# Mutating a nanobody against a bacterial transcriptional activator domain-containing protein

The target is a bacterial transcriptional activator domain-containing protein, or possibly one domain of it.

Target sequence: MHSDTWRAMVKKVSAICVTGQFKRLQRELEELYRRAGVPEPAVQAYQDALLSLLADDDDAVSMMSH

Starting nanobody, numbered sequentially along the chain: QLQLVESGGGLVQPGGSLRLSCEASGFTSRIVITGWYRQAPGKQRELVAFILRTGRTVYADSVKGRFTISRDNAKNTVYLQMNSLRPEDTAIYYCATRSTSGGDPDALDSYWGKGTPVTVSS

Modelled complex:
């Protein structure tokens, strides 16, 4: 993996995590997961919110999935 | 112009099946969650199932093993296959989305359909 690609992905993830879109989606998913009995709802909500917003960047999503 | 149109509701006998559709139109923003909710008379609206943009699905305990949510991106449509229906599944079923705004990283918008009624009765 090229070091510039990794650095770019870190910037994208960091930028997403500070947005209101991420914070609202994370909170909503956690509540839905708790009501649905999903295990570790805070952890899974964080992961799913991040992956859902990263899906605009196929390279970033691919790197996260590996 | 943003619309969610549910269809496929109706009257069915216990043990029967129905397939609900939710067609999204006019969305220029990105849909990150599509979900089905239901509300029976005199009860609170409750989650039935949802599907994430990633394809992950989540179900309420009361419908696990009987209902399946799926998505056809070519048609901008999400389906709810409802099998082994019971009288307690009687409700108005609503499709809802959460979507991003391309220009505002703090916006996360909600849209709701008008609902499609499902009645399970002998």
């Amino acid at each position: 993996m090229h070091s510039d690609t990794w650095r770019a992905m870190v910037k994208k993830v960091s930028a997403i995590c500070v947005t209101g879109q991420f914070k609202r989606l994370q909170r909503e998913l956690e509540e839905l997961y708790r009501r649905a009995g999903v295990p570790e709802p805070a952890v899974q909500a964080y992961q799913d919110a991040l992956l859902s917003l990263l899906a605009d960047d196929d390279d970033a999503v691919s790197m996260m999935s590996h | 112009q943003l619309q969610l149109v549910e269809s496929g509701g109706g009257l069915v006998q216990p043990g029967g099946s129905l397939r609900l559709s939710c067609e999204a139109s006019g969305f220029t923003s990105r849909i990150v969650i599509t979900g089905w909710y239901r509300q029976a008379p005199g009860k609170q609206r409750e989650l039935v199932a949802f599907i994430l943009r990633t394809g992950r699905t989540v179900y309420a305990d009361s419908v696990k093993g009987r209902f399946t949510i799926s998505r056809d991106n070519a048609k901008n449509t999400v389906y709810l296959q409802m099998n082994s229906l019971r009288p307690e599944d009687t409700a108005i079923y609503y499709c809802a989305t959460r979507s991003t705004s391309g220009g505002d990283p703090d916006a996360l918008d909600s849209y709701w359909g008008k609902g499609t009624p499902v009645t399970v009765s002998s």

The structures and binding effects described here are model predictions, and experiments might show something different.

1. I33M, in the nanobody's CDR1, improves predicted binding, and this mutant becomes the current lead. The isoleucine lies against target L25 and L29, whereas methionine reaches L32, further along the same helix. Nearby, binder R30 trades its salt bridge with target D56 for a hydrogen bond to the backbone of target L53. A longer, unbranched side chain may simply fit this row of leucines better.

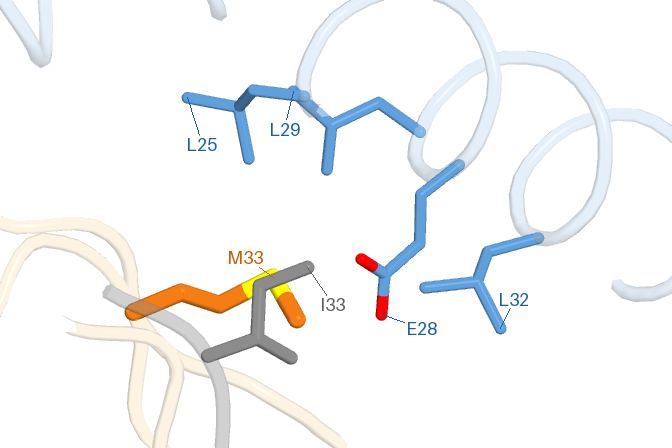
Binder mutation I33M beside target L25, E28, L29 and L32, with the old side chain gray, the new one orange and the target's residues blue. Here and below, any dashes link polar atoms that lie close in one sampled model; some don't hold up in repeat predictions, and the text doesn't count them.

2. D106T, in CDR3, is disfavored by the calculation. The aspartate sits against target G20 and hydrogen bonds to its backbone. Threonine gives that up, keeping only the bond from its own main chain to target R24. Glycine leaves the target backbone accessible, and a carboxylate is probably the better partner for it.

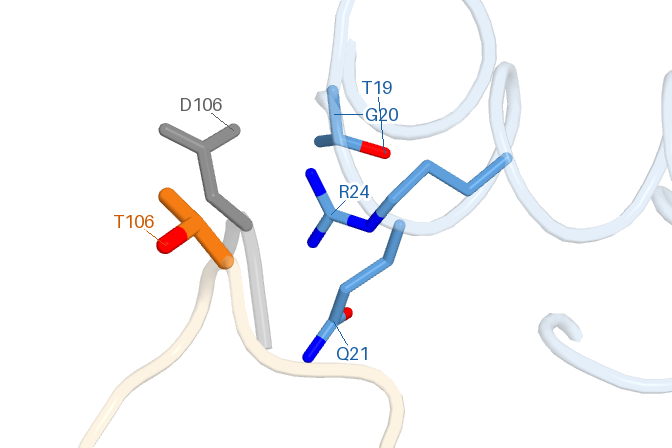
Binder mutation D106T with target T19, G20, Q21 and R24.

3. Y59M, in CDR2, leaves predicted binding essentially unchanged, so the current lead keeps its tyrosine. Either side chain only grazes target A36, which suggests little is at stake on this edge. Binder R30 loses its hydrogen bond to the target L53 backbone at no evident cost.

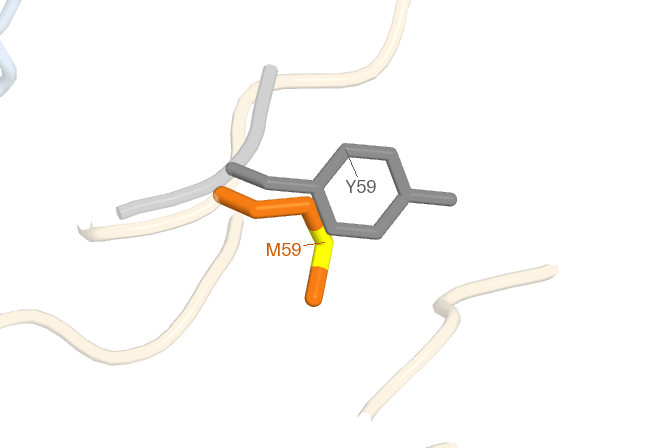
Binder mutation Y59M, with no target residue close enough to be drawn.

4. With M33V in CDR1, predicted affinity is lower. Valine loses the methionine's contact with target L32 and only brushes L25. Binder R98 also stops resting against target E28, and binder R30 lets go of the target L53 backbone. A short, branched side chain seems unable to span the gap to the helix.

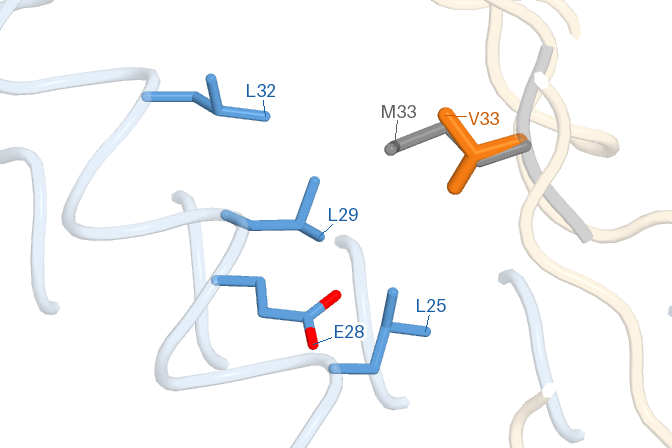
Binder mutation M33V facing target L25, E28, L29 and L32.

5. The CDR3 mutant A107S is about as likely to bind as the current lead, by the model, and is not kept. This position hydrogen bonds to target Q21 through its main chain, which serine does just as alanine does. Neither the added hydroxyl nor a restored salt bridge between binder R30 and target D56 brings a clear benefit.

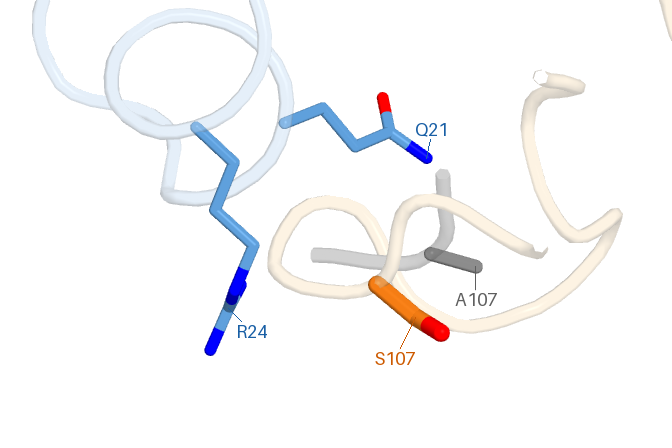
Binder mutation A107S near target Q21 and R24.

6. G102L, also in CDR3, makes no real difference to predicted binding, and the glycine stays. Neither residue holds a steady contact with the target, so the leucine presumably finds nothing there to bury itself against. Binder R30 again pairs with target D56, and again to no obvious advantage.

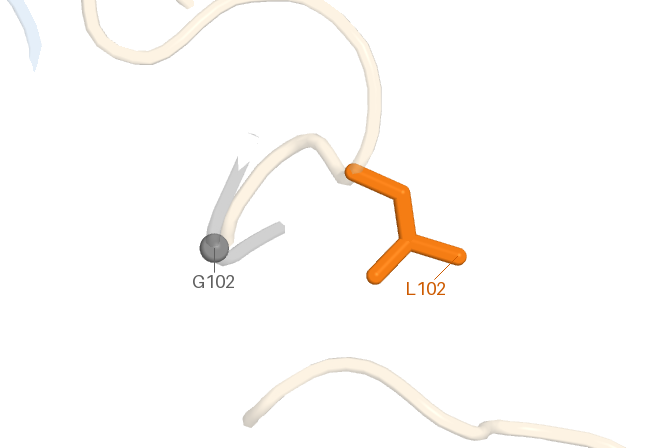
Binder mutation G102L, with the old binder laid onto the new pose and no target residue near enough to be drawn.

7. D106G reduces predicted binding. Like threonine, glycine keeps the main-chain bond from CDR3 to target R24 but loses the hydrogen bond and packing at target G20. Binder R98 also loses its packing against target E28. New contacts from binder R30 to target D56 and from binder P105 to target Q21 do not compensate. Both replacements at 106 give up G20, which points to the aspartate side chain as a real anchor.

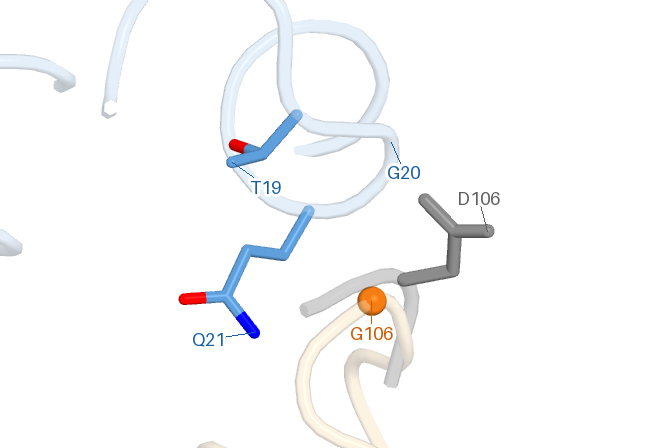
Binder mutation D106G beside target T19, G20 and Q21.

8. Predicted affinity holds about level with R30N in CDR1, and the mutation is not carried forward. In the current lead, the arginine bonds to the target L53 backbone and leans on target M63, while asparagine makes only glancing contact with target D56. The arginine's partners shift from mutant to mutant, as one would expect of a mobile rim residue that contributes little.

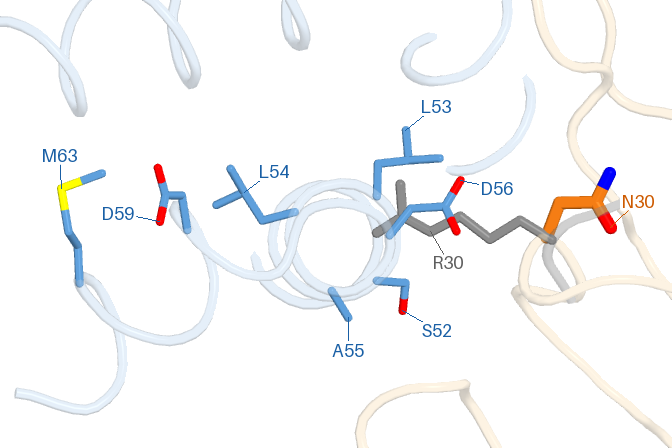
Binder mutation R30N with target S52 through D56, D59 and M63.

9. The calculation disfavors L108D, in CDR3. The leucine nestles against target R24 and L25, and its main chain hydrogen bonds to R24. Aspartate hardly reaches R24 and forms no salt bridge, despite the opposite charge. Binder D106 also loses its packing on target G20, and binder R30 its bond to target L53. This spot appears to need a nonpolar group to cover L25 and the aliphatic stem of R24.

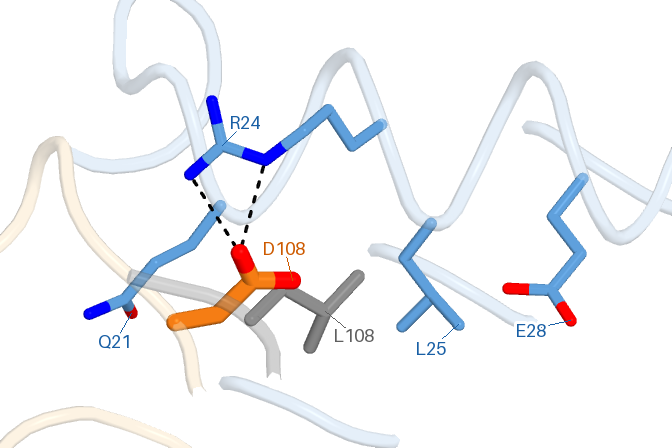
Binder mutation L108D among target Q21, R24, L25 and E28.

10. T100Y makes the nanobody less likely to bind, by the model. This CDR3 threonine rests against target Q21, and tyrosine keeps that contact while extending to target L53. Binder R56 gains packing against target Y33, and binder R30 loses its bond to the target L53 backbone. The contacts do not explain the result, since that same bond is lost harmlessly with Y59M and R30N.

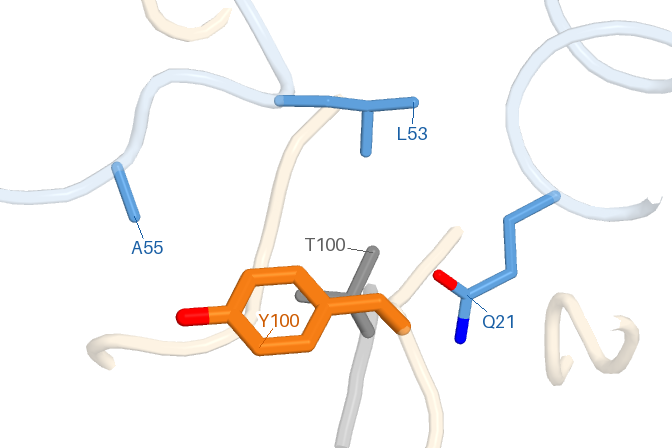
Binder mutation T100Y with target Q21, L53 and A55.

11. For V32Y, in CDR1, predicted affinity is lower. Valine touches target L25, and tyrosine adds target S52, L53 and D56, with a hydrogen bond to D56. Meanwhile binder P105 comes away from target T19, and binder R30 from the target L53 backbone. The ring may be too bulky to let the neighboring loops settle, so its larger footprint need not mean a better fit.

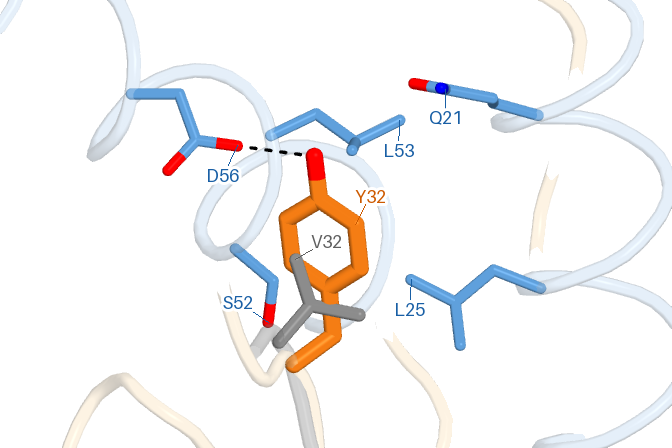
Binder mutation V32Y among target Q21, L25, S52, L53 and D56.

12. M33K is favored by the calculation and becomes the current lead. The CDR1 side chain exchanges its contact with target L32 for a salt bridge to target E28, and binder L108 picks up a contact with target Q21. Lysine is long and unbranched like methionine but ends in a positive charge. That plausibly suits a helix face on which a glutamate sits among leucines.

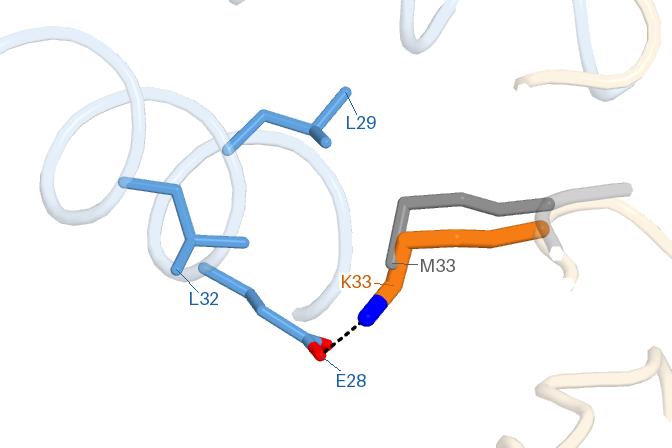
Binder mutation M33K facing target E28, L29 and L32.

13. Predicted binding is reduced by R56H, in CDR2. The arginine lies against target Y33, hydrogen bonds to it and forms a salt bridge with target D48. Histidine manages only a hydrogen bond to D48. Bonds from binder R30 and P105 to the target backbone, at L53 and G20 respectively, also disappear. Being shorter and mostly neutral, histidine probably cannot serve both the aromatic ring and the acid.

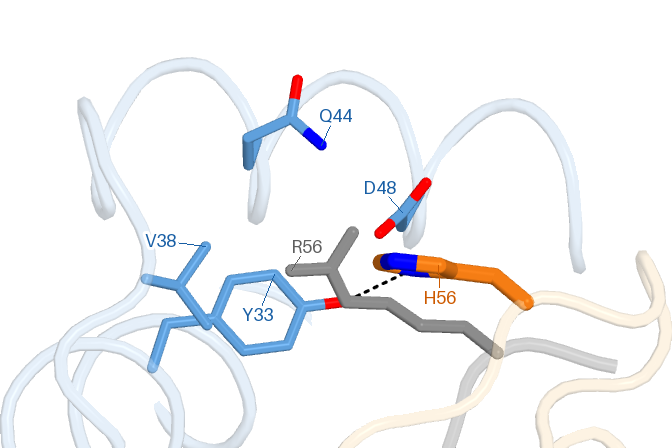
Binder mutation R56H with target Y33, V38, Q44 and D48.

14. L52V, also in CDR2, gives higher predicted affinity and joins K33 in the current lead. Leucine contacts target L29 and D48, while valine keeps only L29. Binder T54 now sits against D48 and hydrogen bonds to it, and binder K33 gains contact with target L32, although binder F50 loses target L29. The smaller side chain seems to make room for the target's carboxylate to swap a greasy neighbor for a polar one.

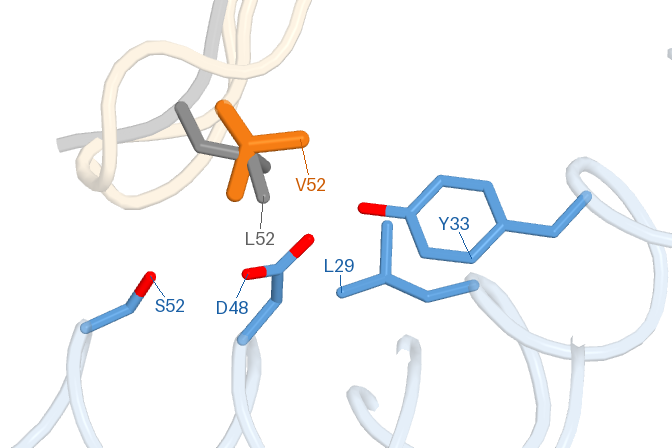
Binder mutation L52V among target L29, Y33, D48 and S52.

15. The CDR2 mutant T54K is less likely to bind than the current lead, by the model. Lysine still touches target L51, but loses the threonine's hydrogen bond and packing with target D48, and no salt bridge replaces them. The acid is probably well placed for a short hydroxyl side chain and too close for the tip of a lysine.

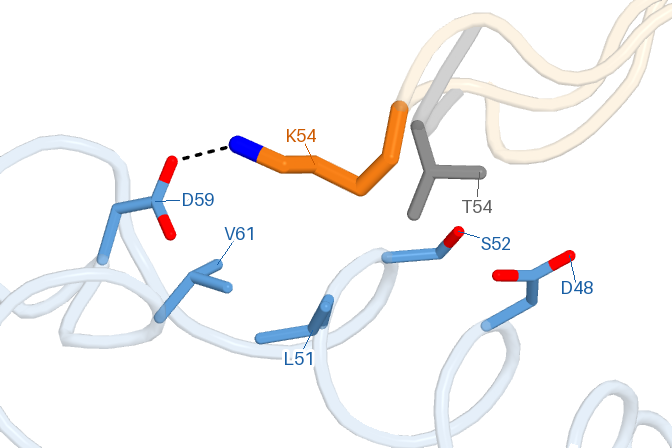
Binder mutation T54K near target D48, L51, S52, D59 and V61.

16. With R30M, predicted binding is about unchanged, and the current lead stands. At this stage the CDR1 arginine touches target L53 and bonds to the backbone of L53 and L54. Methionine instead lies against target L53 and A55, while binder R53 gains a bond to the target S52 backbone and a salt bridge with target D57. These changes may cancel, or, as R30N suggests, the position may matter little.

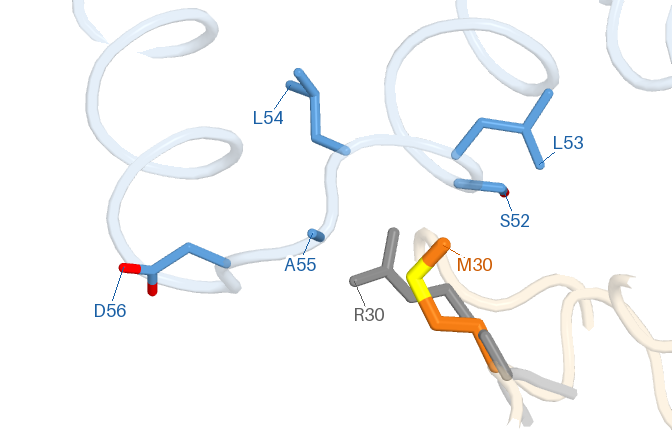
Binder mutation R30M alongside target S52 through D56.

17. The calculation is indifferent to P105H, in CDR3, so the proline is retained. Histidine loses the contact with target T19, and binder S101 loses its main-chain bond to target Q21. The backbone-to-backbone hydrogen bond between position 105 and target Q21 survives, and it may matter more than the proline ring does.

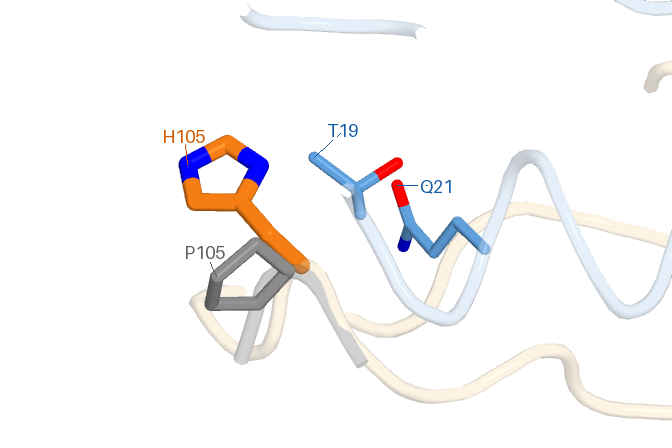
Binder mutation P105H next to target T19 and Q21.

The best design is mutant 14, which differs from the starting nanobody by I33K (reached through methionine) and L52V. Its predicted binding is far better than that of the start, and its interface is modelled with confidence.

Final sequence: QLQLVESGGGLVQPGGSLRLSCEASGFTSRIVKTGWYRQAPGKQRELVAFIVRTGRTVYADSVKGRFTISRDNAKNTVYLQMNSLRPEDTAIYYCATRSTSGGDPDALDSYWGKGTPVTVSS

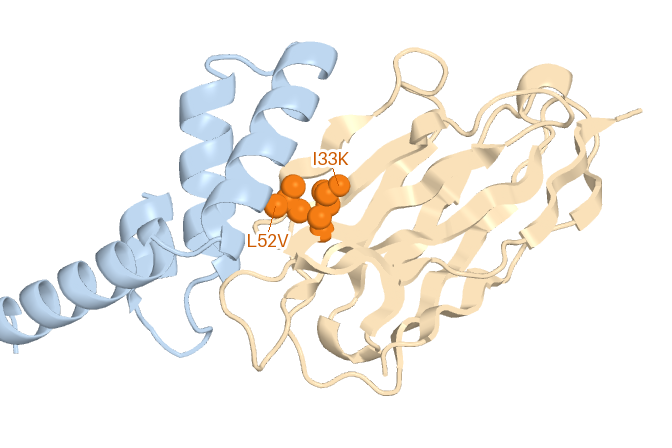
The whole final complex, with the target pale blue, the binder pale orange and the side chains changed by I33K and L52V as orange spheres.

Along the target helix carrying L25, E28, L29, L32 and Y33, the predictions favor nonpolar cover with positive charge near the glutamate. Binder V32, F50, V52, V58 and L108 supply the cover, and binder R98 pairs with E28. Binder position 33 does best with a long, unbranched side chain, lysine above all among those tried. Its own salt bridge to target E28 is not a fixture, however, since in the final model it rests against target L32 instead.

Around target D48, the calculation prefers a compact valine at binder position 52, a hydrogen-bonding threonine at 54, and an arginine at 56 that also reaches target Y33 and Q44. At target T19 to R24, CDR3 holds on largely through its main chain, which may be why the mutations at binder 105 and 107 are tolerated. The side chains favored there are binder D106, for the target G20 backbone, and binder L108, for target R24 and L25.

The substitutions tried at binder positions 30, 59 and 102 make little predicted difference. What the predictions argue against is tyrosine at 32 or 100, valine at 33, lysine at 54, histidine at 56, loss of the aspartate at 106, and an acid in place of the leucine at 108.